# Editing a minibinder against a sigma-70 family sigma factor

The target is a sigma-70 family RNA polymerase sigma factor from Actinomycetes.

Target sequence: MGDDHDRFSELYAACYPDVLRFAARRTDADQARDVAAETFLIAWRRFADVPGEAERLPWLYGVARNVPANQLRGERRRERLGAQIRSARRETPAPDHAGGVAASLDVRAALDRLSDRDREVLQLVAWEGLDVAAAAMVVGCSPRTLAVRLHRARKRLEKALADEGPGIRPQSFEMRGAQS

Starting binder: MTREEIRKLAEEAIEKLKSGEAKNWDEVLEEVEDELDDDELDDFYEASIEIDKRYGGFIEENYILNQ

Computed backbone of the complex, before any changes:
Amino acid sequence: MGDDHDRFSELYAACYPDVLRFAARRTDADQARDVAAETFLIAWRRFADVPGEAERLPWLYGVARNVPANQLRGERRRERLGAQIRSARRETPAPDHAGGVAASLDVRAALDRLSDRDREVLQLVAWEGLDVAAAAMVVGCSPRTLAVRLHRARKRLEKALADEGPGIRPQSFEMRGAQS
Amino acid sequence: MTREEIRKLAEEAIEKLKSGEAKNWDEVLEEVEDELDDDELDDFYEASIEIDKRYGGFIEENYILNQ
């Protein structure tokens, strides 16, 4: 009992920033804090199920991805209703930055056009840096199925980038020239 | 679609690859992805991988799965 408390405290200290970042990439800051808090509440209640050090972070991401399904649905519903009520108010435009940021925004737009499931596997690999086995643990499928899902998601992302126009992958962009 | 129906689709897909009717698994997947929802697609992938193993496993599946 006391040993579990010490081990949980170590888990929380080691992994909380990553779980918060995972949530913040997928929702707003207030919701991200709520998702992270709920994730660790679940981890405490299920502490016997938390795997060893190599797998604990993917396990926590798996918990986090499921936590606010109802909260995200409710928040999206409230935001849609709020947008209708706020029709007389200002909508916030996206910020614009350096040319590298513009290229990132083109990829972001293409990602937003993908299905939720395709975007999720791409994000796990690209943003969280997970390998196929860890990403499979997060989403709850076999590593071989995850590898296929990732391959297909990449193909669909490439198609979405091509539909955005030739500027997504210009020769001048790779040269790092002033024209990019 | 039932799992049994999806398994039959996976068997047909593997047959297309073995016969040369499809050049690679991506060609098969493009046709199937238009017809199945997300849950059905996961079932199709699992079935296809399992069936391919029964025929000795293929370089193309290892190539895809090694990504």

All structures and binding effects here are model predictions, and experiments might show something different.

## 1. p.Lys16Arg + p.Glu33Lys + p.Leu65Val

In the starting binder, Glu33 on helix 2 forms salt bridges with target Arg152 and Arg156, while Lys16 and Leu65 make no lasting contact. These edits are predicted to impair binding severely, and no reliable complex emerges. A lysine facing arginines suggests charge repulsion, although that edit is not tested alone. The starting design stays.

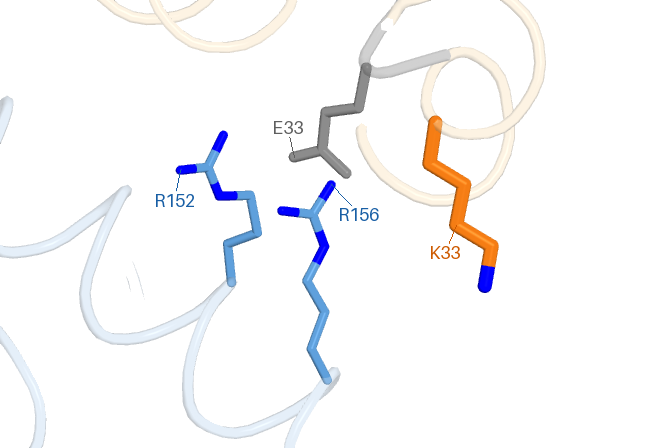
The p.Glu33Lys edit beside target Arg152 and Arg156, with the old side chain gray, the new one orange and target residues blue. Dashes in these pictures mark polar contacts in a single prediction; only those that persist from model to model count as bonds in the text.

## 2. p.Leu29Ala + p.Glu33Asp + p.Glu46Val

Besides Glu33, this design alters Leu29, which rests against target Arg152, and Glu46 on helix 3, which hydrogen-bonds to target Ser142 and Thr145. The combination is predicted to impair binding and is dropped. Ala29 loses contact, Asp33 pairs only with target Arg156, and Val46 lies against target Arg144. Shorter reach and lost hydrogen bonds probably outweigh new salt bridges elsewhere.

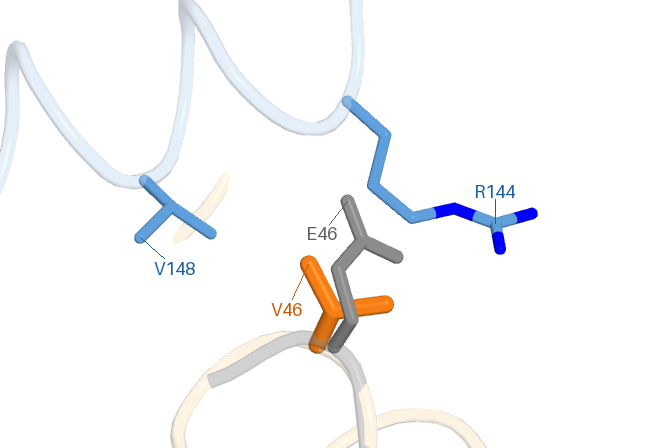
The p.Glu46Val edit near target Arg144 and Val148, with the old binder superimposed on the new pose.

## 3. p.Glu30Lys + p.Tyr45Lys + p.Glu61Lys

Tyr45 on helix 3 covers target Val148 and Arg149, Glu30 grazes target Arg152, and Glu61 has no steady partner. Lysines here are predicted to impair binding greatly relative to the start. The binder finds no dependable placement, plausibly because it loses an aromatic surface and brings positive charge to an arginine-rich site.

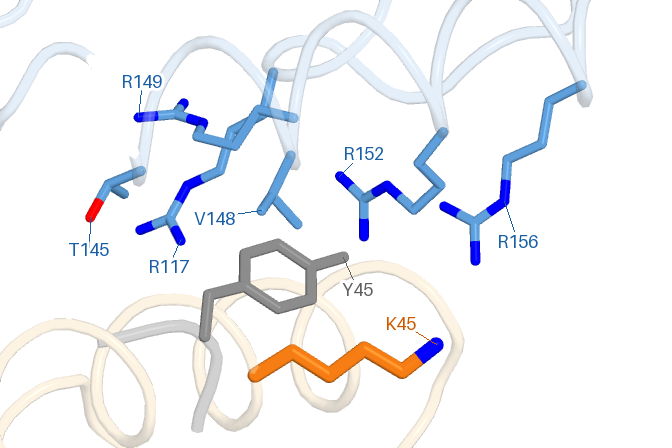
The p.Tyr45Lys edit among target Arg117, Thr145, Val148, Arg149, Arg152 and Arg156.

## 4. p.Leu41Tyr + p.Ile49His

On helix 3, Leu41 brushes target Arg117 and Ile49 leans on target Arg144. Replacing both is predicted to impair binding sharply, so the start remains the best design so far. Without a credible complex, the cause is uncertain: tyrosine may crowd its surroundings, or polar histidine may pack poorly.

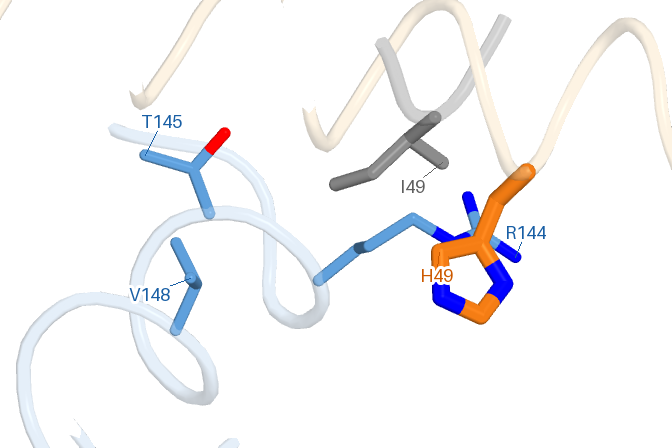
The p.Ile49His edit with target Arg144, Thr145 and Val148.

## 5. p.Asp26Asn + p.Asp42Trp + p.Glu46Met

Asp26 on helix 2 hydrogen-bonds to target His151 and pairs with target Arg152 and Lys155. Asp42 bridges target Arg117 and Arg149, and Glu46 bonds to target Ser142 and Thr145. This set is predicted to impair binding heavily and is discarded. No convincing pose remains, probably because the carboxylates that complement the target's basic and hydroxyl groups are removed together.

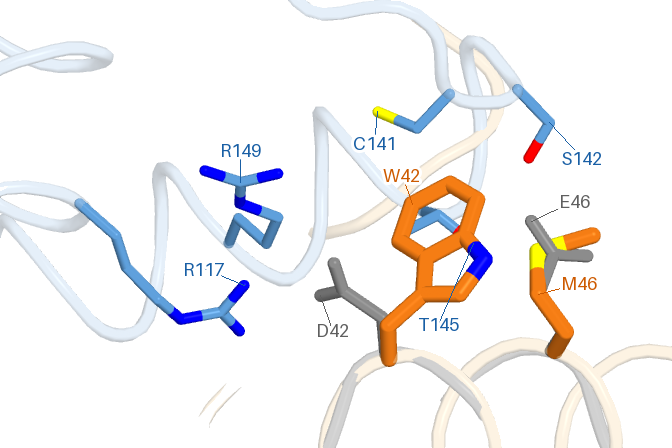
The p.Asp42Trp + p.Glu46Met edits overlaid on the earlier pose, near target Arg117, Cys141, Ser142, Thr145 and Arg149.

## 6. p.Asp38Glu + p.Leu65Phe

Asp38 on helix 3 forms a salt bridge with target Arg117, whereas Leu65 on helix 4 lacks a regular partner. The edits are predicted to impair binding and are not kept. Glu38 still touches that arginine but trades the salt bridge for a hydrogen bond to target Ser115, and Phe65 gains no contact. The longer side chain may misplace the charge.

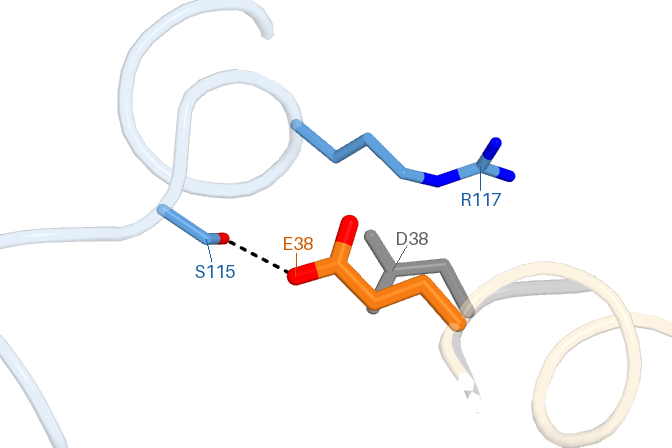
The p.Asp38Glu edit beside target Ser115 and Arg117.

## 7. p.Leu29Glu + p.Asp38Pro + p.Leu65Arg

Leu29 lies along target Arg152, Asp38 pairs with target Arg117, and Leu65 is unengaged. Compared with the start, these edits are predicted to impair binding drastically, leaving the pose unresolved. Lost nonpolar packing or a backbone constrained by proline could be responsible.

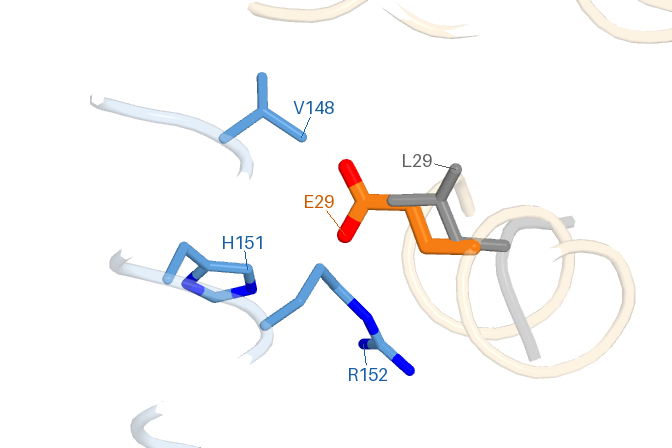
The p.Leu29Glu edit overlaid on the earlier pose, with target Val148, His151 and Arg152.

## 8. p.Ala10Leu + p.Asp26Arg + p.Leu41Ser

Ala10 on helix 1 makes no stable contact, Asp26 engages target His151, Arg152 and Lys155, and Leu41 skims target Arg117. The change is predicted to impair binding severely, and the start is retained. No trustworthy arrangement appears; an arginine at position 26 would probably repel the aspartate's former partners.

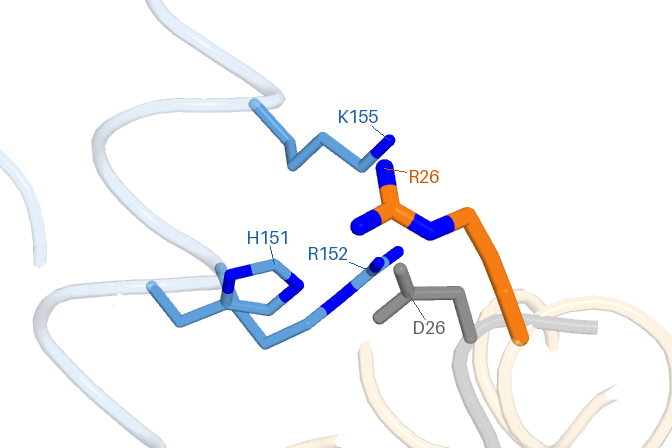
The p.Asp26Arg edit overlaid on the earlier pose, facing target His151, Arg152 and Lys155.

## 9. p.Ile49Phe + p.Ile51Val + p.Tyr63Phe

Ile49 contacts target Arg144, while Ile51 on helix 3 and Tyr63 on helix 4 have no persistent partners. Together the edits are predicted to improve binding, making this the best design so far. Phe49 spans target Arg144 and Val148, Phe63 meets target Val148 and His151, and Val51 stays uninvolved. Glu46 gains a salt bridge to target Arg144, while Ile64 leaves target Val148. The rings probably cover this nonpolar patch better, though their contributions cannot be separated.

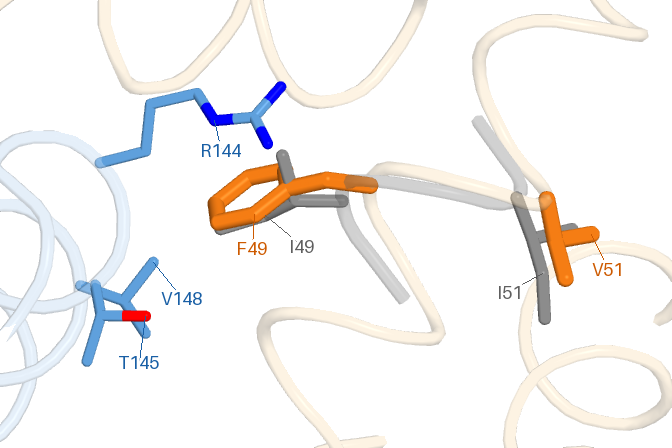
The p.Ile49Phe + p.Ile51Val edits with target Arg144, Thr145 and Val148.

## 10. p.Lys18Arg + p.Asp38Gly

Lys18 on helix 1 has no lasting contact, and Asp38 pairs with target Arg117. This pair of edits is predicted to improve binding over design 9 and is carried forward. Arg18 remains unengaged, while Gly38 hydrogen-bonds to target Arg117 through its backbone. Glycine may permit a close approach that offsets the lost salt bridge, but an indirect effect of Arg18 is possible.

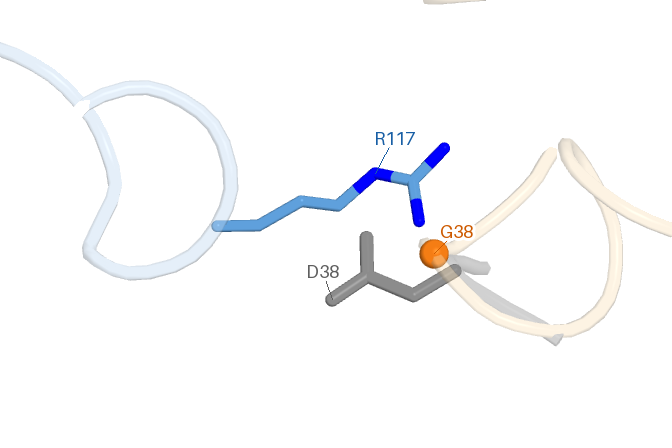
The p.Asp38Gly edit beside target Arg117.

## 11. p.Glu30Asp + p.Phe44Tyr + p.Tyr55Lys

Glu30 on helix 2 only grazes target Arg152; Phe44 and Tyr55 on helix 3 make no steady contact. Predicted binding is essentially unchanged, so design 10 stands. Asp30 forms a salt bridge with target Arg152, and the other new residues add no contacts. Glu60 loses its bridge to target Arg144, perhaps cancelling the gain.

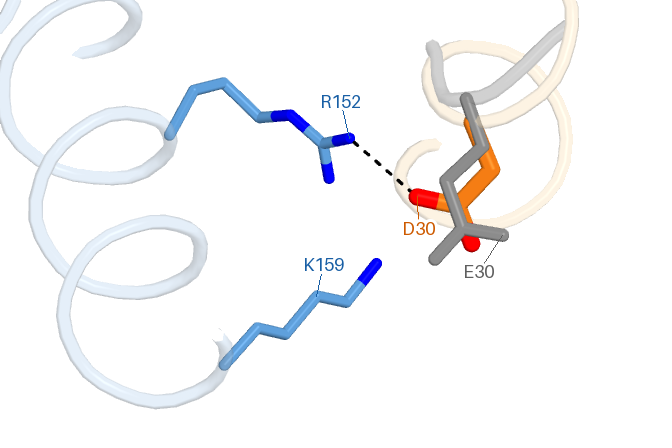
The p.Glu30Asp edit with target Arg152 and Lys159.

## 12. p.Asp26Glu + p.Glu30Arg + p.Tyr45Phe

Asp26 holds target His151, Arg152 and Lys155, Glu30 brushes the same arginine, and Tyr45 rests on target Val148. These edits are predicted to impair binding greatly and are set aside. Glu26 scarcely reaches target Arg152, Arg30 finds no partner, and Glu46 and Glu50 lose their bridges to target Arg144. Phe45 still packs, against target Thr145, Val148 and Arg149, so the lost polar contacts seem the likelier cause.

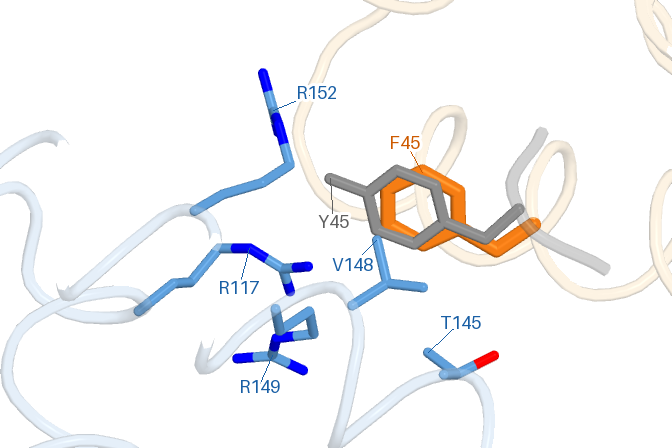
The p.Tyr45Phe edit among target Arg117, Thr145, Val148, Arg149 and Arg152.

## 13. p.Glu33Ala + p.Glu46Asp + p.Phe63Asp

Glu33 bridges target Arg152 and Arg156, Glu46 engages target Ser142, Arg144 and Thr145, and Phe63 lies against target His151. Relative to design 10, the set is predicted to impair binding sharply. Ala33 cannot form salt bridges, Asp46 keeps the hydrogen bonds but misses target Arg144, and Asp63 disengages. These losses probably add up.

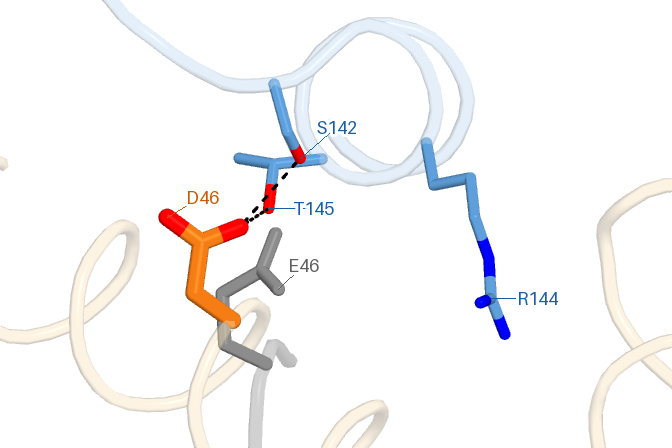
The p.Glu46Asp edit with target Ser142, Arg144 and Thr145.

## 14. p.Glu33Lys + p.Gly38Glu + p.Phe49Thr

Glu33 pairs with target Arg152 and Arg156, the Gly38 backbone bonds to target Arg117, and Phe49 covers target Arg144 and Val148. Exchanging them is predicted to impair binding severely, and design 10 stays. The complex is poorly defined. Charge reversal is a suspect, as in design 1, alongside the missing ring and added bulk at position 38.

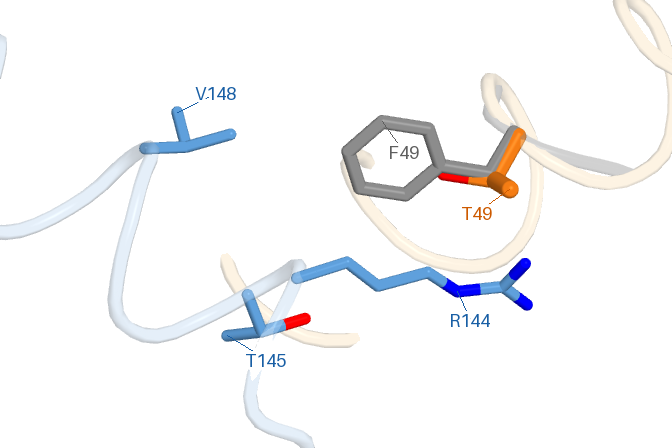
The p.Phe49Thr edit overlaid on the earlier pose, near target Arg144, Thr145 and Val148.

## 15. p.Asp26Asn + p.Phe63Ile + p.Ile64Gln

Asp26 bridges target Arg152 and Lys155 and shares target His151 with Phe63, while Ile64 now leans on target Arg144. The edits are predicted to impair binding heavily and are dropped. Asn26 hydrogen-bonds to target His151 and Arg152 without salt bridges, Ile63 just brushes target Val148, and Gln64 loses contact. Both lost charge and thinner helix 4 packing probably matter.

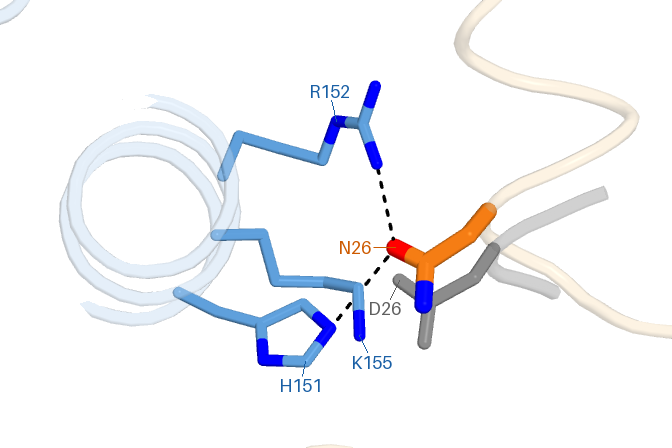
The p.Asp26Asn edit facing target His151, Arg152 and Lys155.

## 16. p.Asp26Gln + p.Leu29Glu + p.Tyr45Ser

Asp26 engages target His151, Arg152 and Lys155, while Leu29 and Tyr45 rest on target Arg152 and Val148, respectively. Against design 10, this combination is predicted to impair binding drastically. No reliable pose is found, plausibly because salt bridges and nonpolar packing are removed at once.

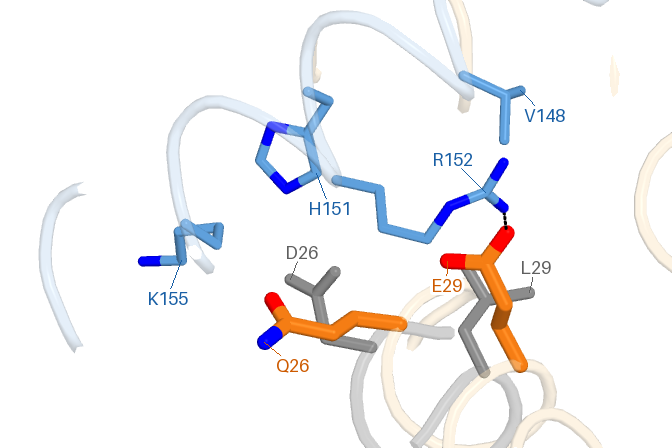
The p.Asp26Gln + p.Leu29Glu edits with target Val148, His151, Arg152 and Lys155.

## 17. p.Glu30Asp + p.Phe44Tyr + p.Asp52Ser

Glu30 lightly touches target Arg152, while Phe44 and Asp52 on helix 3 lack steady partners. These edits are predicted to improve binding, giving a new best design so far. Asp30 pairs with target Arg152, and Leu41 settles against target Arg117. Design 11 shares p.Glu30Asp + p.Phe44Tyr without a gain, so the difference lies in adding Ser52 or keeping Tyr55. Neither contacts the target steadily, nor does Tyr44, so direct contacts leave the reason open.

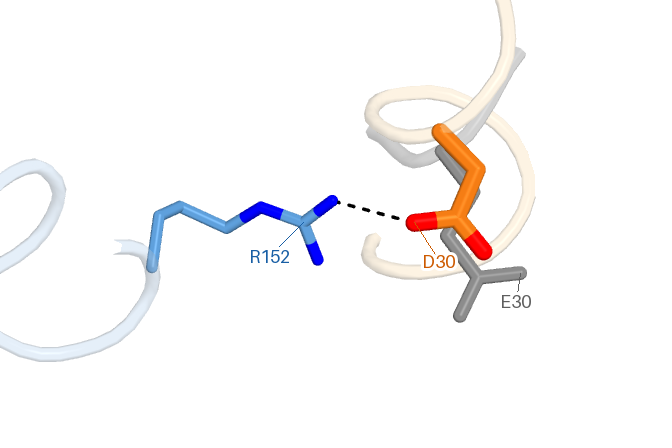
The p.Glu30Asp edit beside target Arg152.

## 18. p.Phe49Val + p.Val51Leu + p.Phe63Tyr

Phe49 covers target Arg144 and Val148, Phe63 meets target Val148 and His151, and Val51 is unengaged. The replacements are predicted to impair binding greatly and are not kept. Val49 touches target Arg144 and Thr145, Tyr63 retains only target His151, and Leu51 adds no contact. Uncovering target Val148 probably contributes, as may the separation of Gly38 and Leu41 from target Arg117.

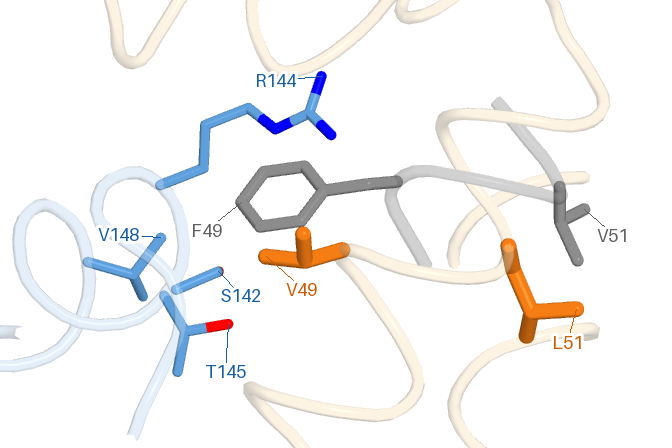
The p.Phe49Val + p.Val51Leu edits with target Ser142, Arg144, Thr145 and Val148.

## What the target wants from a binder

Design 17 is the best overall and is predicted to bind far better than the start. It carries p.Lys18Arg + p.Glu30Asp + p.Asp38Gly + p.Phe44Tyr + p.Ile49Phe + p.Ile51Val + p.Asp52Ser + p.Tyr63Phe.

Final binder: MTREEIRKLAEEAIEKLRSGEAKNWDEVLDEVEDELDGDELDDYYEASFEVSKRYGGFIEENFILNQ

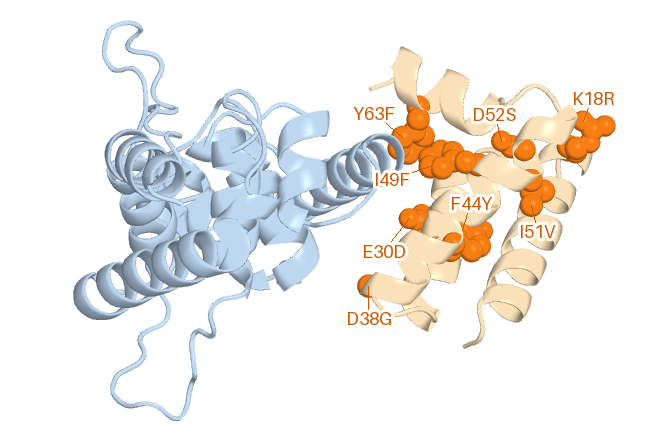
The final complex, with the target pale blue, the binder pale orange and side chains that differ from the start as orange spheres.

The predictions favor acidic side chains of suitable length against this basic, largely helical surface. On binder helix 2, Asp26, Asp30 and Glu33 surround target Arg152, with Asp26 also reaching target His151 and Lys155, and Glu33 target Arg156. On helix 3, Asp42 pairs with target Arg117 and Arg149. Glu46 bonds to target Ser142 and Thr145 and joins Glu50 and Glu60 at target Arg144.

They also favor aromatic cover for target Val148, supplied by binder Trp25, Tyr45, Phe49 and Phe63. Leucines at binder positions 29 and 41 lie against target arginines, and glycine at 38 offers a backbone hydrogen bond.

Because the edits come in groups, single-position preferences remain inferences. The predictions argue against positive charge at binder positions 26, 30, 33 and 45, against neutralizing the interface acids, and against small or polar replacements at 29, 45, 49 and 63. Even swaps that preserve charge deserve care: the modelled salt bridges are best served by aspartate at 26 and 30 and by glutamate at 33 and 46.